# Reshaping a nanobody against HigA

The target is the killer suppression protein HigA from Gordonia namibiensis.

Target sequence: MIVRYGSGKDRKLASDMKLARRDLGDQQAKGLAKRIKQLESADTLGDVFPPAPGKWHWLTGDRAGQAAGTIKDGLRLIIEPNNGEENPPRDATVVTVVEVSEHYEKRR

Starting nanobody binder, numbered sequentially rather than by an antibody scheme: EVQLQASGGGLVQAGGSLRLSCAASRSISVIRIRGWYRQAPGKQRELVASITSAGNTEYPDSVKGRFAISRDNAENTVYLQMNSLKPEDTAVYYCNTELLFRGEFWGQGTQVTVSS

Modelled complex:
Amino acid sequence: MIVRYGSGKDRKLASDMKLARRDLGDQQAKGLAKRIKQLESADTLGDVFPPAPGKWHWLTGDRAGQAAGTIKDGLRLIIEPNNGEENPPRDATVVTVVEVSEHYEKRR
Amino acid sequence: EVQLQASGGGLVQAGGSLRLSCAASRSISVIRIRGWYRQAPGKQRELVASITSAGNTEYPDSVKGRFAISRDNAENTVYLQMNSLKPEDTAVYYCNTELLFRGEFWGQGTQVTVSS
């Protein structure tokens, strides 16, 4: 798939991977790279969902329309499909990486 | 959107202490409140404290030993403890964060005024 990175101007994957290695550490940065490579290698967003690795699933509530894949130790990669309103989200061939977040969702 | 709220500024006498807070609207375990900056009138904005996710801190010589940055992930907050304040510490203090894939965000400034 075509993977777009962030909403900020001049953001590039190399810059965010450097930040991840410095601020998260090597193991979590490797997990992030693995999820990104999985997205890049897949033909459609639906192909990354189980039984494929990463425990990809749709989010609900404030994050409805976004999906999450496991990085490491309670961290998740949050993405959204760029599929337009007329196409099913699972058929998306373009996705945007939104952010990294913590695994557990609180109901506060 | 991430919102940063800086607070704790005010008027204090020289030799006094203040504690600044920078609260994020979201979890900071992956939101990096990277540091505190200050800007005095007619001067450029300068770094006064930084902290990495690993807990490493950095300070310029002008505040080293007097200022301490700390982070409370449970409260999504970063603190700046300022001790032995001097009139030259008078400035607007800003906090910032850099988020993976989102870029850099700045809080509103909080005024610190140190009287002689």
């Amino acid at each position: 798939m075509i993977v777009r990175y962030g909403s900020g101007k001049d953001r590039k994957l190399a810059s965010d991977m450097k930040l991840a290695r410095r601020d998260l550490g090597d193991q979590q940065a490797k997990g992030l790279a693995k999820r990104i490579k999985q997205l890049e290698s897949a033909d459609t967003l639906g192909d990354v969902f189980p039984p494929a690795p990463g425990k990809w699933h749709w989010l609900t509530g404030d994050r409805a329309g976004q999906a999450a894949g496991t990085i490491k130790d309670g961290l998740r990669l949050i993405i959204e499909p760029n599929n337009g309103e007329e196409n099913p989200p699972r058929d998306a061939t373009v996705v945007t990486v939104v952010e990294v977040s913590e695994h557990y969702e609180k109901r506060r | 959107e991430v919102q940063l709220q800086a607070s704790g500024g005010g008027l204090v006498q020289a030799g006094g202490s203040l504690r600044l807070s920078c609260a994020a609207s979201r979890s900071i375990s992956v939101i990096r409140i990277r540091g505190w900056y200050r800007q005095a009138p007619g001067k450029q904005r300068e770094l006064v404290a930084s902290i990495t996710s690993a807990g490493n801190t950095e300070y310029p010589d002008s505040v080293k030993g007097r200022f301490a940055i700390s982070r409370d992930n449970a409260e999504n907050t970063v603190y700046l403890q300022m001790n032995s304040l001097k009139p030259e510490d008078t400035a607007v203090y800003y906090c910032n964060t850099e988020l993976l894939f989102r870029g850099e965000f700045w809080g509103q400034g909080t005024q610190v005024t140190v009287s002689s």

Every structure here was predicted, and every binding outcome was computed from those structures rather than measured.

## 1. Arg26→Asp + Leu100→Ile + Arg102→Asn

This variant was predicted to leave the binder less able to bind HigA than its parent, the starting design. In the parent, Arg26 sat near the like-charged target Arg63, Leu100 lay against a largely hydrophobic target patch including Leu19, Leu24 and Val100, and Arg102 formed a salt bridge with target Glu99. The variant could not be placed reliably, and no single substitution could be blamed.

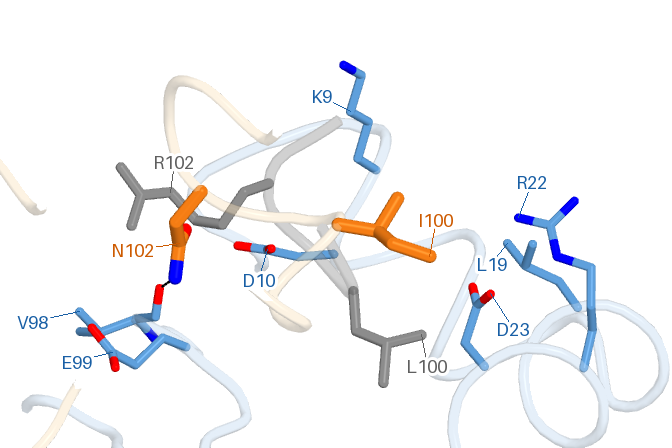
Leu100→Ile and Arg102→Asn, with old side chains in gray, new ones in orange, and target residues including Leu19, Asp23 and Glu99 in blue. Here and below, any dashes link polar atoms that lie close in one sampled model; the description keeps to bonds found in a majority of the models.

## 2. Ser27→Met + Ser53→Lys + Phe101→His

The binder with these substitutions was predicted to underperform the parent. Its Ser27 and Ser53 had hydrogen-bonded to target Glu102 and the target Asp23 backbone, respectively, while Phe101 in CDR3 had nestled among target Tyr5, Leu32, Val97 and Val100. No dependable binding mode emerged. The more polar histidine may have suited that pocket poorly, but it was not tested alone.

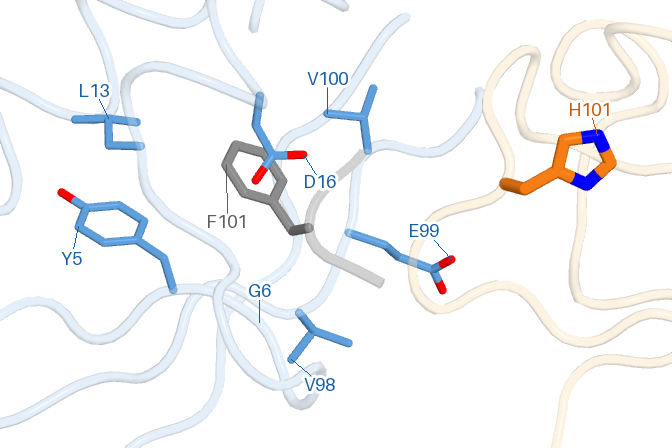
Phe101→His, overlaid on the parent's pose, with target Tyr5, Asp16 and Val100.

## 3. Val30→Ile + Leu100→Met + Phe101→Ala

With these changes, affinity was expected to decrease. Binder Val30 had only grazed target Leu75, Val100 and Ser101, whereas binder Leu100 and Phe101 had packed extensively. Deleting the aromatic ring plausibly left a cavity, although the other changes and an uncertain pose kept this a guess.

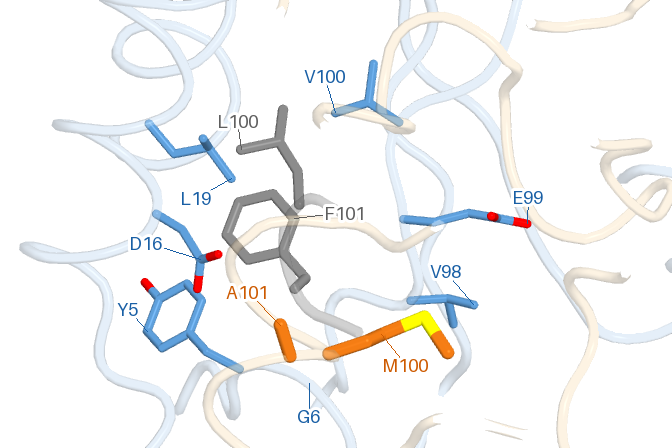
Phe101→Ala and Leu100→Met, overlaid on the parent's pose, with target Tyr5, Leu19 and Val100.

## 4. Phe101→Tyr

The model said Phe101→Tyr weakened the interface. One added hydroxyl was enough to leave the binder without a reliable placement. A buried hydroxyl needs a hydrogen-bond partner and extra room, and the pocket around target Leu32 and Val97 may have offered neither.

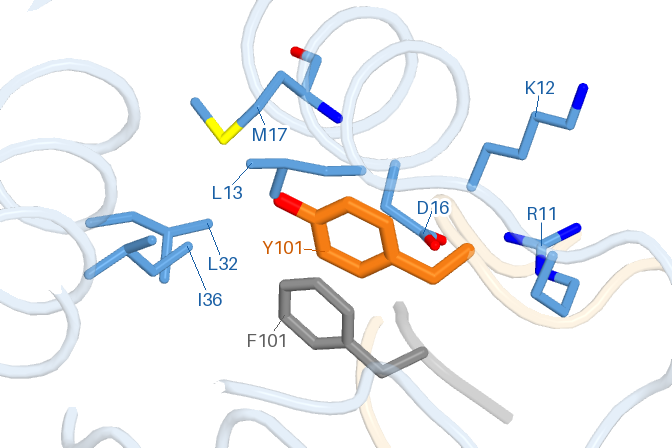
Phe101→Tyr, overlaid on the parent's pose, with target Leu13, Asp16 and Leu32.

## 5. Val30→Ala

Next came Val30→Ala, and predicted affinity improved. Where valine had merely brushed the target, alanine in CDR1 settled against target Val100, and the binder's pose shifted. The smaller side chain probably let the loop approach that strand more closely. This variant became the parent.

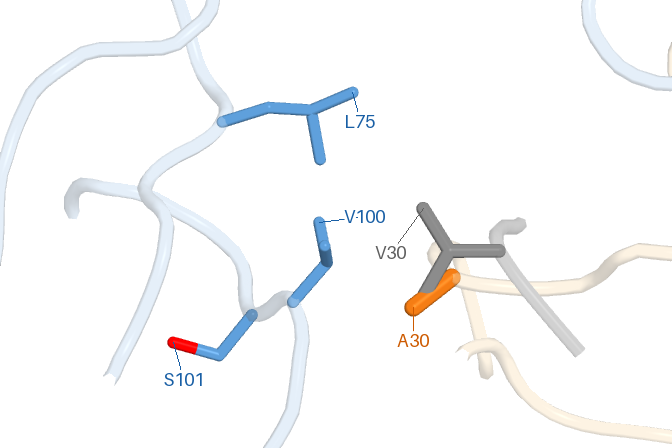
Val30→Ala with target Leu75, Val100 and Ser101.

## 6. Ser29→Phe + Ser53→Arg + Glu98→Ile

This variant was predicted to be less able to bind than the new parent. Binder Ser29 had rested against target Glu102, which phenylalanine only skimmed. Arg53 kept the backbone hydrogen bond to target Asp23, added packing against target Leu24 and Leu75, and formed a salt bridge with target Glu102. Ile98 traded a salt bridge with target Lys9 for contact with target Leu19, and binder Phe101 lost touch with target Glu99. The losses apparently outweighed the gains.

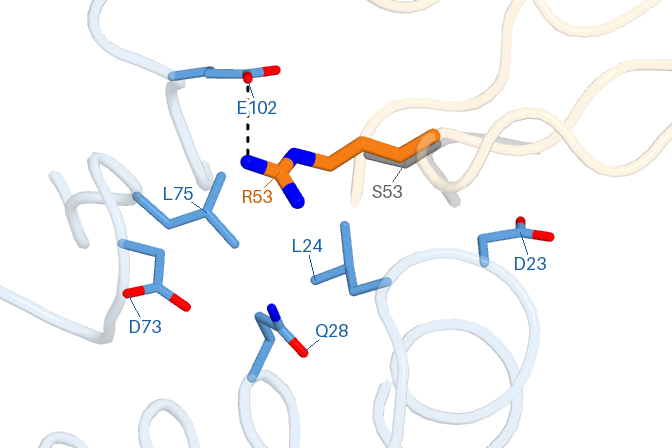
Ser53→Arg, with the parent overlaid on the new pose, beside target Asp23, Leu75 and Glu102.

## 7. Arg102→Glu

The binder with Arg102→Glu roughly matched the parent in predicted binding. The salt bridge to target Glu99 became a pairing of like charges, though the side chains still packed together. That bridge therefore seemed to contribute little, as is common for solvent-exposed ion pairs. The parent kept Arg102.

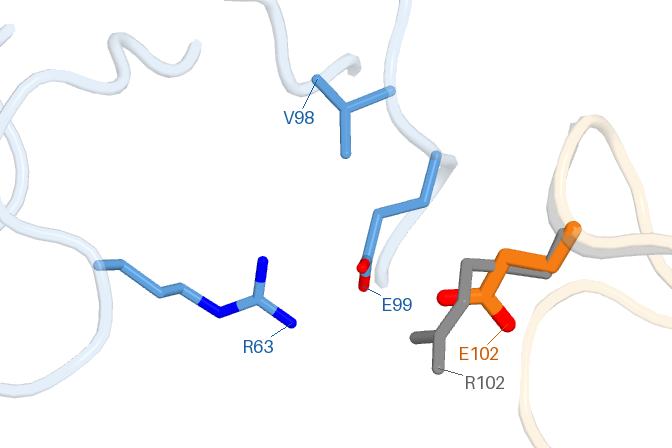
Arg102→Glu with target Arg63, Val98 and Glu99.

## 8. Glu98→Asp

With Glu98→Asp, affinity was expected to fall sharply. Glutamate had formed a salt bridge with target Lys9, and the variant gave no trustworthy pose. Aspartate keeps the charge but is one methylene shorter, which suggested that reach mattered here.

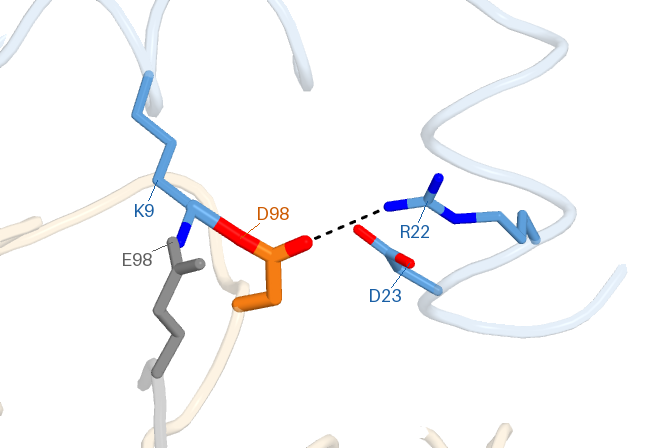
Glu98→Asp with target Lys9, Arg22 and Asp23.

## 9. Arg32→Tyr

According to the model, Arg32→Tyr greatly weakened the interface. Although close to the like-charged target Lys9, arginine had lain against target Leu13 and paired with target Asp23. Tyrosine cannot supply that salt bridge, which may explain why no convincing complex formed.

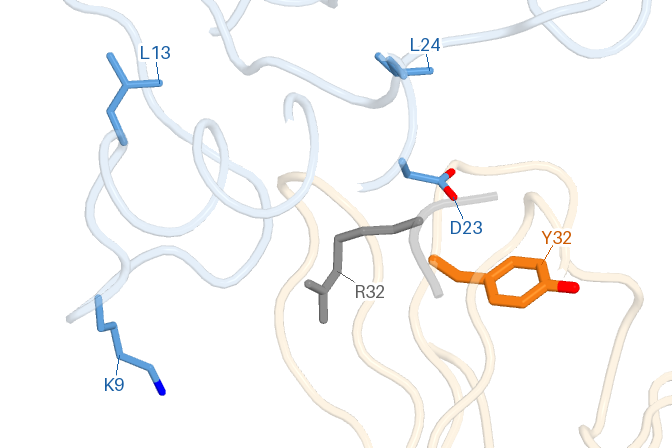
Arg32→Tyr with target Lys9, Leu13 and Asp23.

## 10. Ser53→Arg

Ser53→Arg was tried alone, and predicted affinity improved greatly. Serine had offered only a backbone hydrogen bond to target Asp23. Arginine kept it, hydrogen-bonded to target Gln28, lay against target Leu75 and formed a salt bridge with target Glu102, using both its long stem and its charged tip.

The pose shifted too, bringing binder Ile33 against target Asp23, and binder Thr52 and Glu58 against target Arg22, the latter in a salt bridge. The companion substitutions in variant 6 had evidently masked this benefit. This variant became the parent.

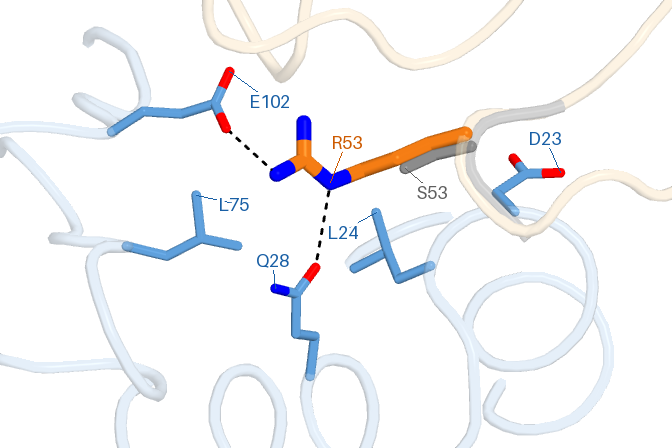
Ser53→Arg with target Asp23, Gln28, Leu75 and Glu102.

## 11. Arg32→Tyr

On the new parent, Arg32→Tyr was predicted to leave the binder far less able to bind. Here arginine had hydrogen-bonded to the target Lys9 backbone, besides engaging target Leu13 and Asp23. Again no reliable pose emerged, so the gains in CDR2 apparently could not replace this anchor.

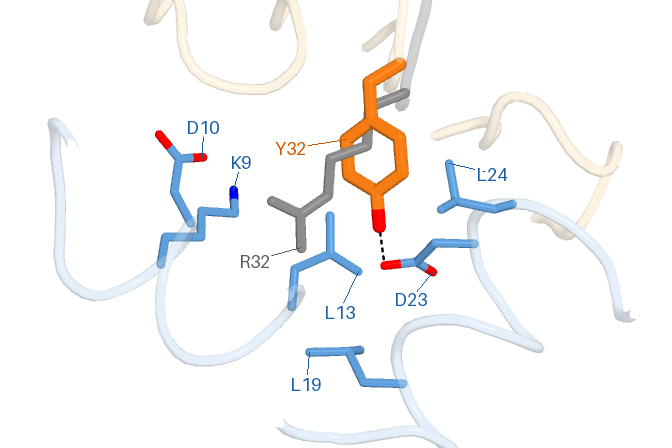
Arg32→Tyr with target Lys9, Asp10, Leu13 and Asp23.

## 12. Ser29→Asp + Thr52→Leu + Ala54→Ser

The binder with these substitutions fell far short of the parent in predicted binding. Asp29 gained hydrogen bonds to target Ser101 and the target Glu102 backbone, but put a negative charge beside that glutamate. Leu52 lost threonine's hydrogen bond to the target Arg22 backbone, while Ser54 gained one there. Binder Arg32 and Ile33 no longer packed against target Asp23. The new hydrogen bonds seemingly could not offset the repulsion and lost contacts.

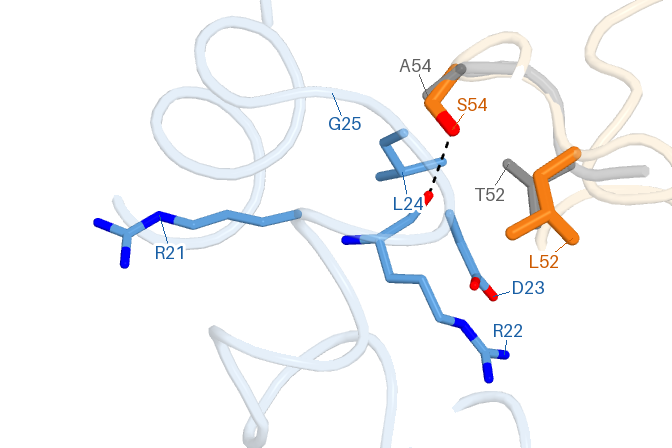
Ala54→Ser and Thr52→Leu with target Arg22, Asp23 and Leu24.

## 13. Arg53→Ala

With Arg53→Ala, affinity was expected to decrease. The backbone bond to target Asp23 survived, but the contacts with target Gln28, Leu75 and Glu102 vanished. Like serine, alanine was presumably too short to reach them.

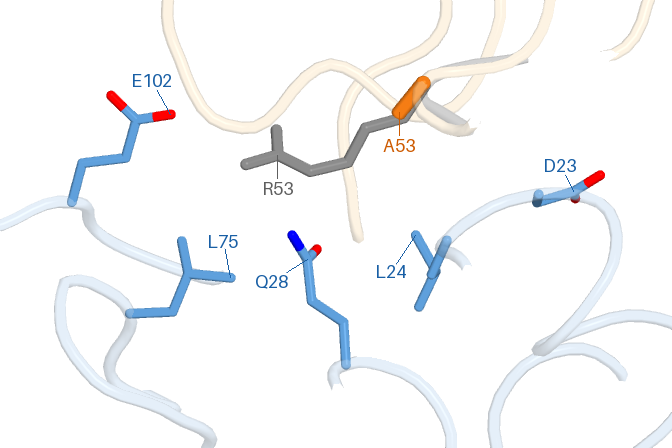
Arg53→Ala with target Asp23, Gln28, Leu75 and Glu102.

## 14. Ala30→Leu + Ala54→Gly + Glu98→Ala

The model said this combination severely weakened the interface. Binder Ala30 had fitted against target Val100, Ala54 against target Leu24, and Glu98 had paired with target Lys9. The variant could not be positioned with confidence. Crowding by leucine, lost packing and the missing salt bridge were all plausible causes, but could not be separated.

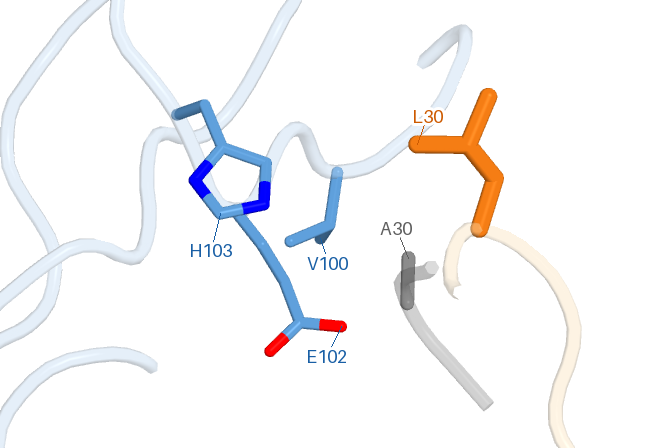
Ala30→Leu, overlaid on the parent's pose, with target Val100, Glu102 and His103.

## 15. Ala54→Asn

Ala54→Asn followed, and predicted affinity worsened greatly. Asparagine kept alanine's contacts with target Asp23 and Leu24 and also touched target Gly25. However, binder Arg53 lost its hydrogen bond to target Gln28 while gaining contact with target Leu24, and binder Ile33 and Thr52 lost packing against target Asp23 and Arg22, respectively. The larger side chain probably unsettled its neighbours.

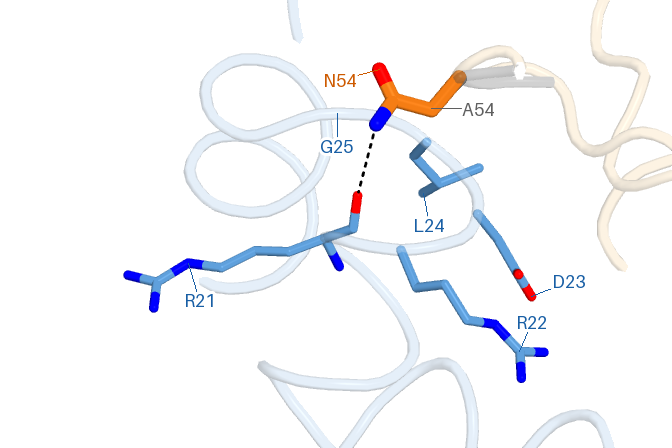
Ala54→Asn with target Arg22, Asp23, Leu24 and Gly25.

## 16. Thr52→Asn + Leu100→Phe + Phe101→Lys

This variant was predicted to be far less able to bind. Binder Thr52 had hydrogen-bonded to the target Arg22 backbone, Leu100 had rested on target Leu24 and Val100, and Phe101 had filled a pocket including target Tyr5, Leu13, Leu32, Leu77 and Val97. No credible pose remained. Burying lysine's charge there would likely be costly, though the other substitutions may have contributed.

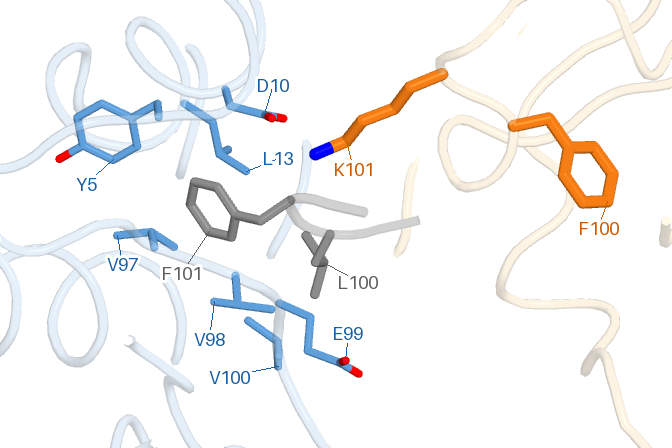
Phe101→Lys and Leu100→Phe, overlaid on the parent's pose, with target Tyr5, Leu13, Val97 and Val100.

## 17. Ile28→Asn + Asn56→Tyr + Leu100→Ile

The binder with these substitutions was predicted to outbind the parent. Ile28 had made no consistent contact, whereas Asn28 formed a backbone-to-backbone hydrogen bond with target Glu102. Tyr56 packed against target Arg22 in place of asparagine's hydrogen bond to its backbone, and Ile100 preserved leucine's contacts.

Nearby, binder Ser29 gained a hydrogen bond to target Glu99, and Ala30 moved its backbone hydrogen bond from target Glu102 to target Val100 while packing against both. CDR1 may thus have fitted this stretch better, but no single substitution could be credited. All three were kept.

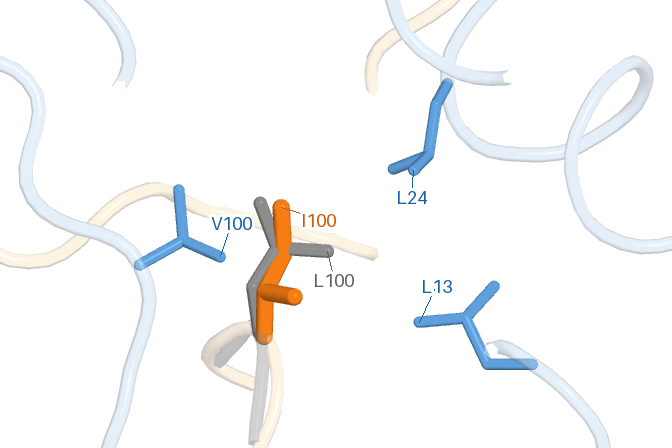
Leu100→Ile with target Leu13, Leu24 and Val100.

## The resulting design

Variant 17 was the best overall, carrying Ile28→Asn + Val30→Ala + Ser53→Arg + Asn56→Tyr + Leu100→Ile. It was predicted to bind far better than the starting nanobody, with a confidently modelled interface.

Final sequence: EVQLQASGGGLVQAGGSLRLSCAASRSNSAIRIRGWYRQAPGKQRELVASITRAGYTEYPDSVKGRFAISRDNAENTVYLQMNSLKPEDTAVYYCNTELIFRGEFWGQGTQVTVSS

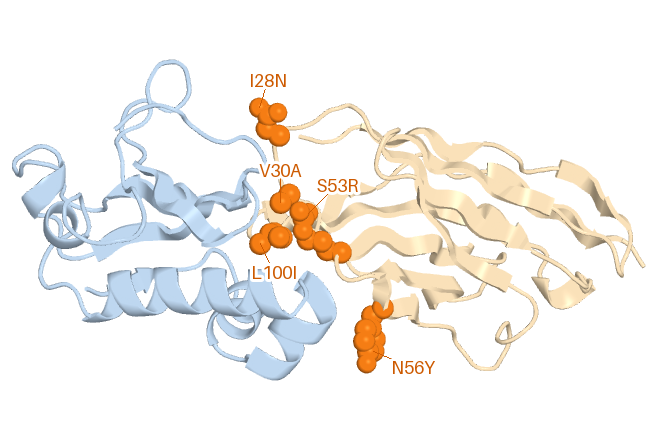
The final complex, with the target in pale blue, the binder in pale orange, and side chains that differ from the start as orange spheres.

## What HigA wants from a binder

The predictions favor a hydrophobic anchor in CDR3: phenylalanine at binder position 101 in the pocket lined by target Tyr5, Leu13, Leu32, Leu77 and Val97, with leucine or isoleucine at binder position 100. Around it they favor long charged side chains, pairing binder Arg32 with target Asp23, Arg53 with target Glu102, and Glu98 with target Lys9. The charge at binder position 102 mattered little.

Where the backbones meet, the predictions favor alanine, at binder position 30 against target Val100 and at position 54 beside target Asp23 and Leu24. In the binder, they argue against tyrosine at 101 or 32, a shorter acid at 98, a short side chain at 53, and added bulk at 30 or 54.